The target is a YciI family protein from Pseudomonadota.

Target sequence: MFVVNLSYKKPISEIEKQIEAHRAFLDIYYKGGYFLASGAKNPRNGSIILVNSKIKRDTLEKILLEDPFSIEGIADYEIIEFVPSKYAAILADSI

Starting nanobody (VHH), numbered sequentially along the chain: QVQLQQSGGGLVQAGGSLRLSCAASGRIDDSYFMGWFRQAPGKEREFVGGIRLEDGLTTYADSVRGRFTISRDDAKATVYLQMNSLKPEDTAVYYCATLGPESSGNRLRIRKIWGQGTQVTVSS

Folding the sequences together gives this model.
């Protein structure tokens, strides 16, 4: 599984200009069954994308270049890979 | 070491067409796609469209969709921007770029390598 940690480099006003395009990007990979959850951090200095283990790190790196936030230089990306050793039963088919 | 040489561009009347070229010298193996960007005077550079190098999938900004077409010639390592139905608001300096992932530990960065730019002017 992966945790993708986005850290914003631009003001919220610049982020809001691209938010609809960013959401459209996320929807592609939600529909593909790769993205499990995403949302703004608290405080709102970035966001998180939770990614299943169905894709490899190299593929995820390429996918994240399609994000309007990546193209427009709005966010820095950190990709944290982990293997779930414990998980809720509802997640068993997703991890 | 990759260098992008742009060609094409110039002055054209509204409704006309132009074809821009972006030729790569050297290796682009680590690039994910080649993109086109434009910058009008006094404005920020904006994305126009791109082509994924693995499979040729194209993406366009809404403002150019249906009017602009991206294609490539792998033998020449060249990407083209065909611009049809040109409007005065398409007047800008057009840049091509290669985009690829650049990872260091857990951090993902975008490596962008820019062409020199070419002027497109659309007169009414």
């Amino acid at each position: 599984m992966f945790v993708v940690n986005l850290s914003y480099k631009k003001p919220i006003s610049e982020i809001e200009k691209q938010i609809e395009a960013h959401r459209a990007f996320l929807d592609i990979y939600y529909k593909g069954g790769y993205f499990l959850a995403s949302g703004a951090k608290n405080p709102r200095n970035g966001s998180i994308i939770l990614v299943n283990s169905k894709i490899k790190r190299d593929t995820l790196e390429k996918i994240l270049l399609e994000d309007p936030f990546s193209i427009e230089g709005i966010a820095d990306y950190e990709i944290i890979e982990f293997v779930p050793s414990k998980y809720a039963a509802i997640l068993a088919d997703s991890i | 070491q990759v260098q992008l040489q742009q060609s094409g561009g110039g002055l054209v009347q509204a409704g006309g067409s132009l074809r821009l070229s972006c030729a790569a010298s050297g290796r682009i193996d680590d690039s994910y796609f080649m993109g086109w960007f434009r910058q009008a005077p006094g404005k920020e550079r904006e994305f126009v469209g791109g082509i994924r190098l693995e499979d040729g999938l194209t993406t366009y900004a809404d403002s150019v969709r249906g009017r602009f077409t991206i294609s490539r010639d792998d033998a020449k390592a060249t990407v083209y921007l065909q611009m049809n139905s040109l409007k005065p608001e398409d007047t800008a300096v057009y840049y091509c770029a290669t985009l690829g992932p650049e990872s260091s530990g857990n951090r993902l960065r975008i490596r962008k390598i820019w062409g020199q730019g070419t002027q497109v002017t659309v007169s009414s």

Binding was never measured, and every structure and outcome described here is a computed prediction.

## Variant 1: G105L/N106Y/I110G

The CDR3 mutations G105L/N106Y/I110G are predicted to weaken binding relative to the starting design, which remains the incumbent. Originally, binder Gly105 and Asn106 hydrogen-bond through their backbones to target Arg57 and Ile79, respectively, while binder Ile110 rests against target Leu65 and Ser70. The variant cannot be placed reliably on the target, and the loss cannot be assigned to any one mutation.

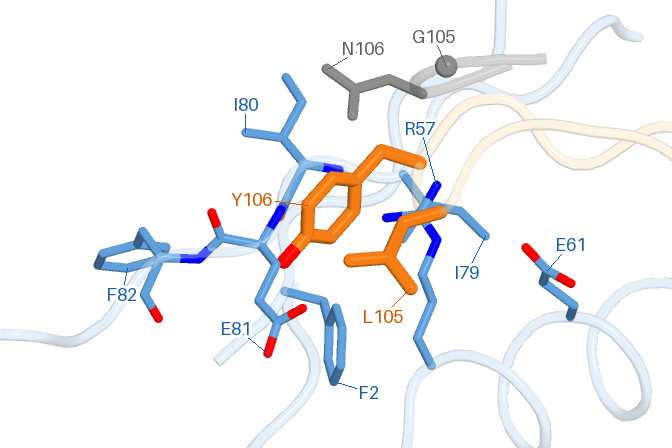
N106Y and G105L overlaid on the earlier pose near target Arg57, Glu61 and Ile79, with old side chains gray, new ones orange and target residues blue. In every panel, a dashed line is a polar contact in that particular model; the text counts only contacts that most of the models share.

## Variant 2: N106Y

N106Y alone is predicted to be harmful. Binder Asn106 lies against Glu78 and Ile79 of a target strand and pairs its backbone with that of Ile79. Tyrosine could form the same backbone bond, so its bulky ring may be the difficulty, although no dependable complex is available to show this.

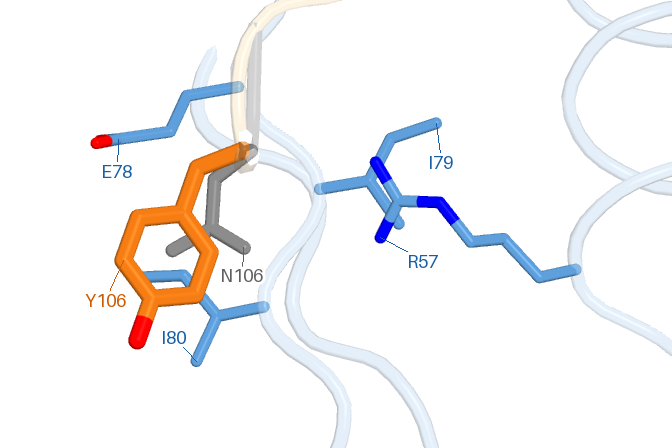
N106Y beside target Arg57, Glu78, Ile79 and Ile80.

## Variant 3: G105Q

With G105Q, predicted binding is reduced. The backbone of binder Gly105 hydrogen-bonds to target Arg57, whereas the glutamine variant has no well-defined placement. Glycine adopts backbone angles that other residues disfavor, and CDR3 may need that freedom here.

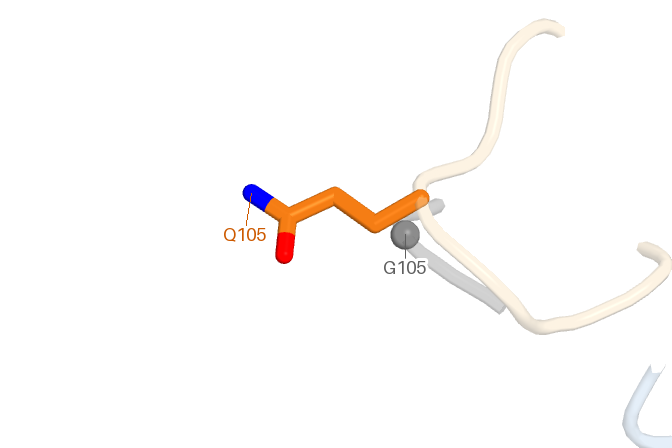
G105Q in the binder, with no target residue near enough to draw.

## Variant 4: Y32I

The CDR1 mutation Y32I gives a poorer predicted binder. Binder Tyr32 lies across Lys62, Leu65 and Glu66 of a target helix and hydrogen-bonds to Glu66. The new contacts are uncertain, but isoleucine has neither a broad ring nor a hydroxyl, which suggests that hydrophobicity alone is insufficient.

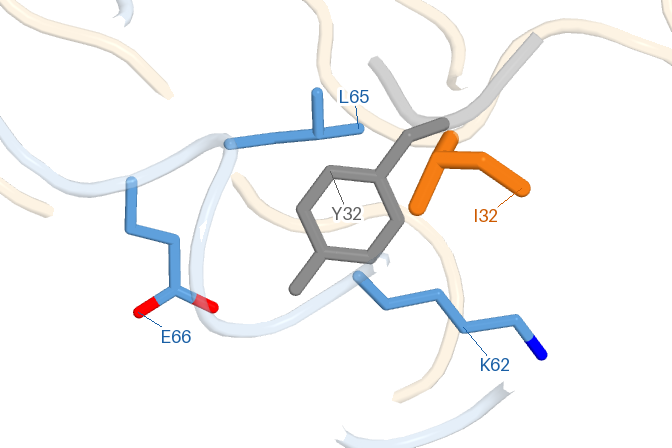
Y32I with target Lys62, Leu65 and Glu66.

## Variant 5: F33Y

F33Y, also in CDR1, leaves predicted binding essentially unchanged and is not retained. Binder Phe33 only grazes target Leu65 and Ile71, while tyrosine settles against target Glu66. The more polar ring thus finds a different neighbor without evident benefit.

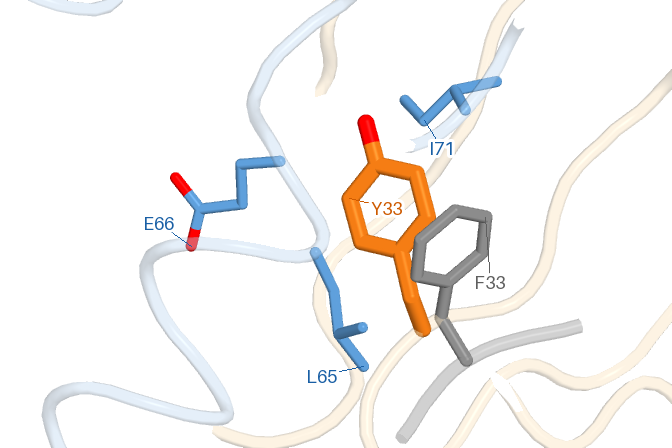
F33Y with target Leu65, Glu66 and Ile71.

## Variant 6: E54Y/P101N/K112W

E54Y/P101N/K112W is expected to hurt. In the binder's CDR3, Pro101 contacts target Glu61 and Leu65, and Lys112 hydrogen-bonds to the backbone of target Ile71; Glu54 of CDR2 has no persistent partner. The variant's position is unresolved. Losing the proline's rigidity or the lysine's bond could matter, but neither change is isolated.

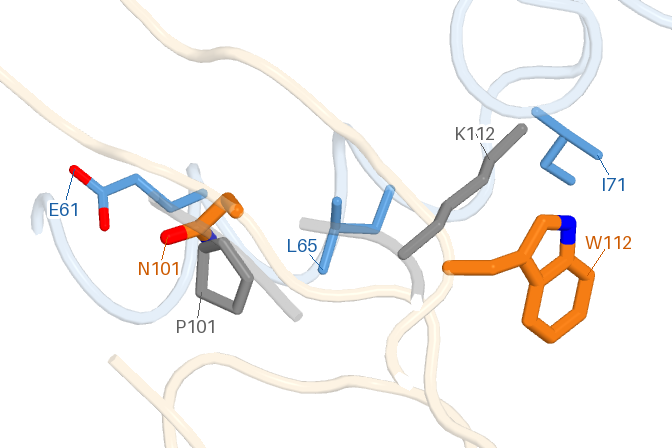
K112W and P101N near target Glu61, Leu65 and Ile71.

## Variant 7: F33L

F33L is predicted to strengthen binding, and this variant becomes the incumbent. Where binder Phe33 only brushed target Leu65 and Ile71, Leu33 makes a definite contact with Leu65. A smaller, more flexible aliphatic side chain probably fits this hydrophobic spot on the helix better than either phenylalanine or tyrosine.

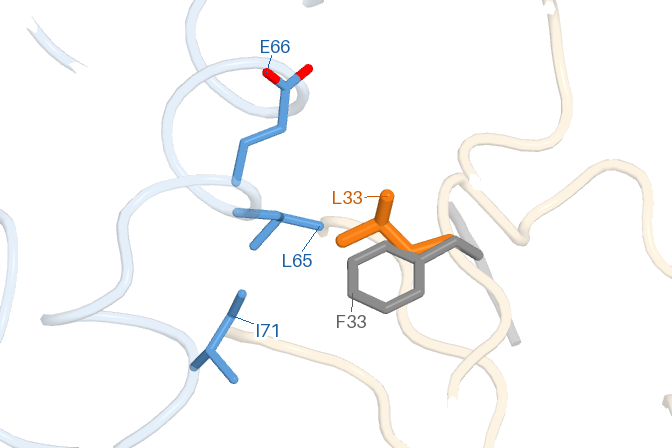
F33L with target Leu65, Glu66 and Ile71.

## Variant 8: G105L

G105L, made on the Leu33 incumbent, is predicted to weaken binding greatly. Binder Gly105 still makes its backbone bond to target Arg57, but leucine yields no trustworthy arrangement of the two proteins. Since polar glutamine and nonpolar leucine both fare poorly, the likely constraint is loop geometry or space.

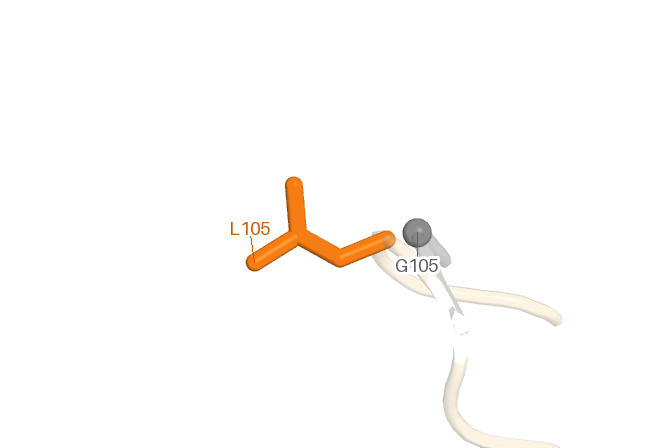
G105L in the binder, with no target residue within drawing range.

## Variant 9: G56D/G100S/K112R

G56D/G100S/K112R is predicted to be harmless but brings no clear gain, so the incumbent stands. Binder position 56, in CDR2, makes no lasting contact before or after, and position 100, in CDR3, continues to skim target Leu65. Binder Lys112 only grazes target Ile71 in this incumbent, whereas Arg112 hydrogen-bonds to the backbone of target Ser70. An added hydrogen bond therefore need not improve the whole design.

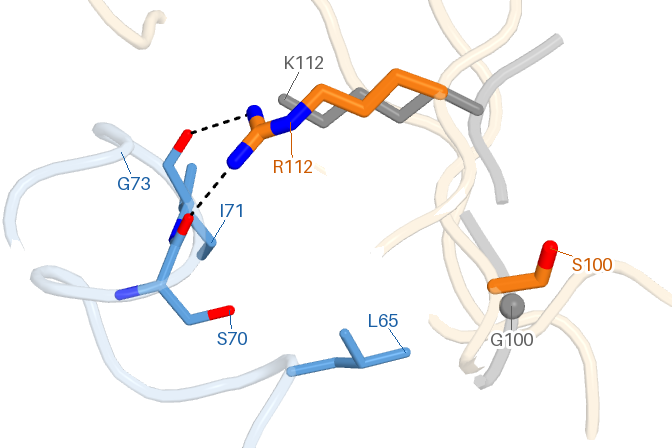
K112R and G100S with target Leu65, Ser70, Ile71 and Gly73.

## Variant 10: Y32L/S103R/G105A

Y32L/S103R/G105A is a much poorer predicted binder. It replaces three hydrogen-bonding binder residues: Tyr32, paired with target Glu66; Ser103, with target Glu61; and Gly105, with target Arg57. Arginine might seem suited to Glu61, but without a reliable complex no salt bridge can be inferred. Positions 32 and 105 are already sensitive individually, so the effect of Arg103 remains unknown.

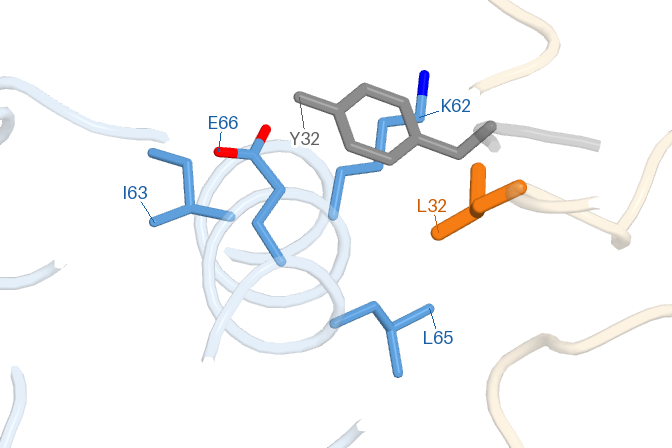
Y32L with target Lys62, Ile63, Leu65 and Glu66.

## Variant 11: Y32N/L33R/P101V

Predicted binding is sharply reduced by Y32N/L33R/P101V. Binder Tyr32, Leu33 and Pro101 all converge on target Leu65 in the incumbent, while the variant's contacts cannot be established. Placing polar asparagine and charged arginine beside that leucine plausibly disrupts a hydrophobic cluster, though replacing the proline may also contribute.

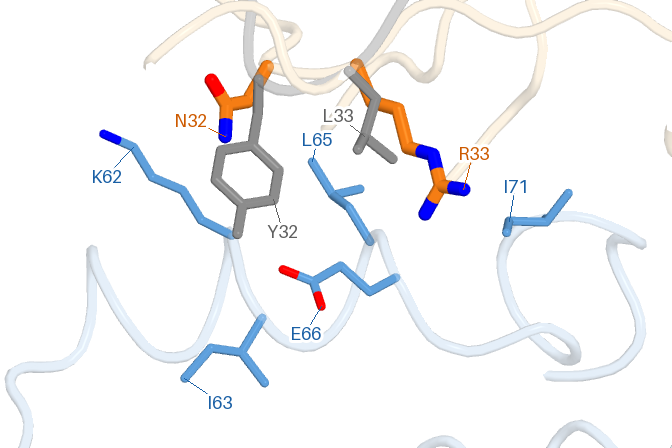
Y32N and L33R near target Lys62, Leu65, Glu66 and Ile71.

## Variant 12: Y32S/L33V/R52N

Y32S/L33V/R52N is predicted to be harmful. Binder Ser32 still reaches target Lys62 but gives up Leu65 and Glu66, while binder Val33 keeps the Leu65 contact. In CDR2, the salt bridge from Arg52 to target Glu66 becomes a hydrogen bond from neutral Asn52, and binder Asp55 now lies near that same glutamate.

Elsewhere, binder Phe47 gains contacts with target Pro68 and Glu72, but binder Glu44 loses a salt bridge to target Lys10 and binder Asn106 loses packing against target Ile79. Reduced coverage of the helix and poorer charge complementarity are both plausible causes.

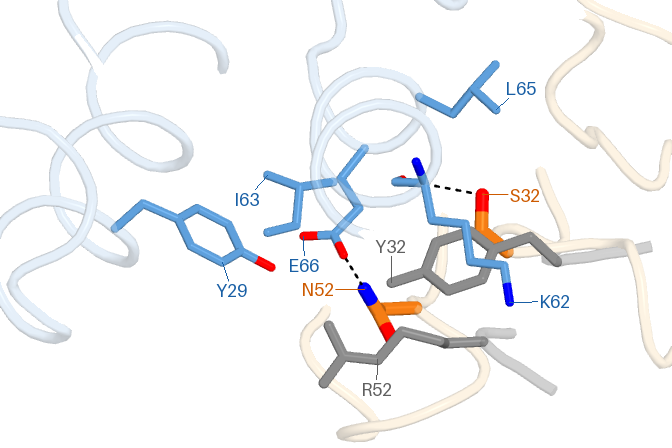
Y32S and R52N with target Tyr29, Lys62, Leu65 and Glu66.

## Variant 13: G56D/I110P/K112R

G56D/I110P/K112R is expected to help, and all three mutations are carried forward. Binder Pro110 retains the isoleucine's contact with target Leu65 but not Ser70. Binder Arg112, whose guanidinium offers several donors, hydrogen-bonds to the backbones of target Ser70 and Ile71, while Asp56 has no stable partner. Binder Leu99 now joins the packing around Leu65, although Gly105 loses its bond to target Arg57 and Asn106 its contact with target Glu78.

Variant 9 shares G56D and K112R without a gain, which points to proline reshaping CDR3. That variant also carries G100S, however, so the comparison does not isolate the proline.

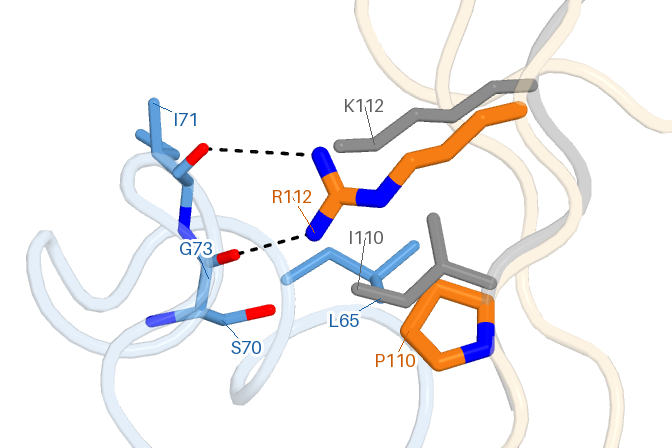
I110P and K112R with target Leu65, Ser70, Ile71 and Gly73.

## Variant 14: R111K

R111K is predicted to be very harmful, even though it preserves the charge. Binder Arg111, in CDR3, has no consistent contact with the target, and the lysine variant cannot be positioned with confidence. The contacts do not explain this result; a role in supporting the loop is only a possibility.

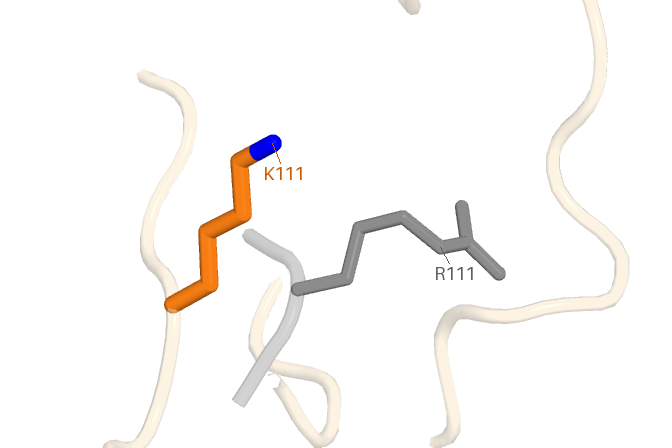
R111K in the binder, with no target residue close enough to show.

## Variant 15: S31I/G100S/E102S

Predicted binding is improved by S31I/G100S/E102S, and this variant becomes the incumbent. Binder positions 31, in CDR1, and 102, in CDR3, lack persistent target contacts before and after, and Ser100 brushes target Leu65 as glycine did. Direct contacts therefore offer no explanation. Removing a negative charge from a loop facing an acidic helix might help, but no single mutation can be credited.

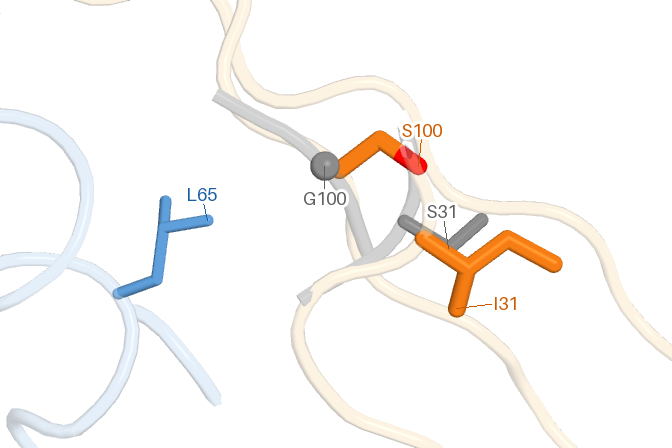
G100S and S31I with target Leu65.

## Variant 16: P101W

P101W is predicted to weaken binding. Binder Pro101 sits against target Lys62 and Leu65, whereas tryptophan spreads over target Glu61, Leu64, Leu65, Ser70 and Tyr77 and hydrogen-bonds to the Glu61 backbone. Binder Leu108, Arg109 and Pro110 also gain contacts, with target Ile79, Asp76 and Ser70, respectively.

In exchange, binder Leu99 leaves target Leu65, binder Ser103 loses its bond to target Glu61, and binder Leu108 parts from target Leu64. The large indole appears to displace a well-fitted loop, at a cost the added contacts do not repay.

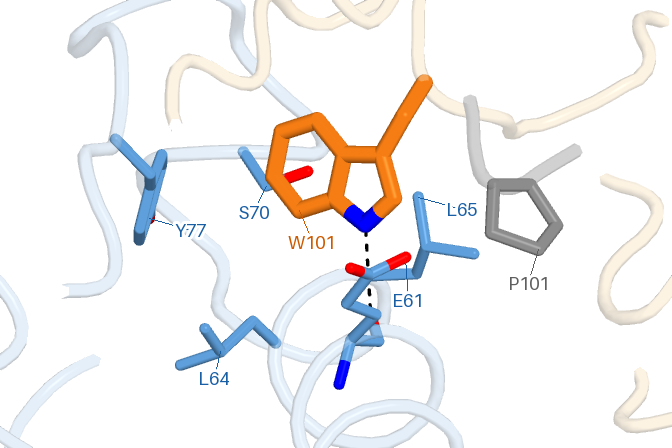
P101W with target Glu61, Leu64, Leu65, Ser70 and Tyr77, the old binder overlaid on the new pose.

## Variant 17: S100N

S100N is expected to hurt considerably. Binder Asn100, like serine, has only a glancing contact with target Leu65, but binder Leu108 loses its contact with target Leu64. Since glycine and serine are both accommodated, the larger amide may distort CDR3, although this small contact change hardly accounts for so large an effect.

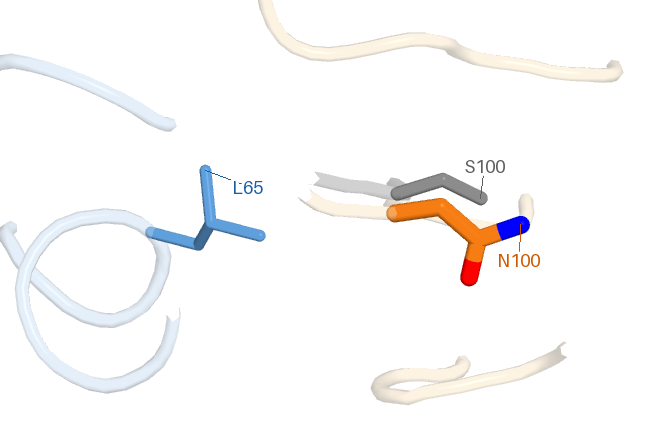
S100N beside target Leu65.

## Variant 18: S100F/G105L/L108E

S100F/G105L/L108E gives a far poorer predicted binder, with no reliable placement on the target. In the incumbent, binder Ser100 and Gly105 only skim the surface, but Leu108 nestles among target Glu61, Leu64, Leu65 and Tyr77 and pairs its backbone with that of Tyr77. Glutamate would bring negative charge into a largely hydrophobic site beside Glu61. The other two mutations enlarge positions already found to be sensitive, so any of the three could contribute.

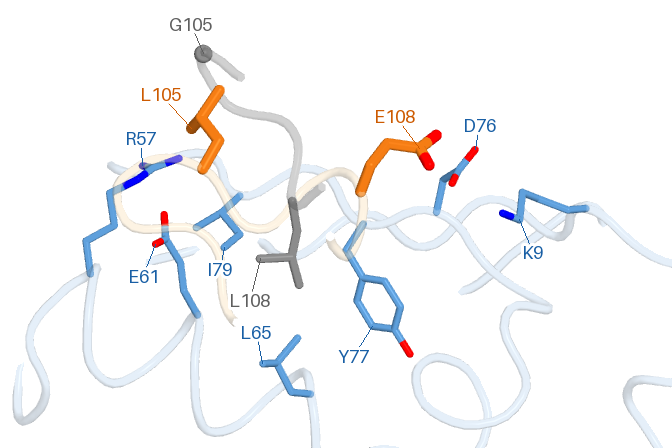
L108E and G105L overlaid on the earlier pose near target Arg57, Glu61, Leu65 and Tyr77.

## The final design and the target's preferences

The best design is variant 15, a far better predicted binder than the start, although its interface is modelled with only moderate confidence. It carries S31I/F33L/G56D/G100S/E102S/I110P/K112R.

Final sequence: QVQLQQSGGGLVQAGGSLRLSCAASGRIDDIYLMGWFRQAPGKEREFVGGIRLEDDLTTYADSVRGRFTISRDDAKATVYLQMNSLKPEDTAVYYCATLSPSSSGNRLRPRRIWGQGTQVTVSS

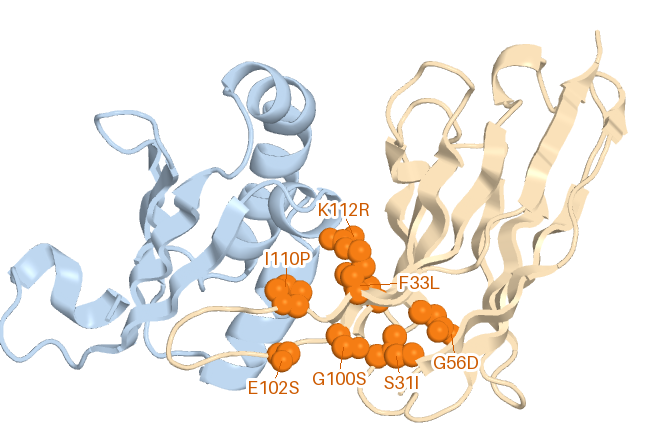
The final complex, with the target pale blue, the binder pale orange and side chains that differ from the start as orange spheres.

The predictions favor a closely fitted hydrophobic cluster around target Leu65, supplied by binder Tyr32, Leu33, Leu99, Pro101, Leu108 and Pro110. Tyrosine suits position 32, where it also bonds to target Glu66, and leucine at 33 is the only improvement isolated by a single mutation. The binder's framework residues Phe37 and Phe47 cover target Ile71, though neither is varied.

Around this cluster, the favored design pairs binder Arg52 with target Glu66, binder Ser103 with target Glu61, and binder Arg112 with the target backbone at Ser70 and Ile71. Binder Asn106 and Leu108 join the target strand through backbone bonds to Ile79 and Tyr77.

The predictions also favor keeping binder residues that make little or no contact: glycine at 105, glycine or serine at 100, and arginine at 111. They disfavor bulky aromatics at 101 and 106, loss of the tyrosine at 32 and, on the weaker evidence of combined mutations, charged side chains at 33 or 108.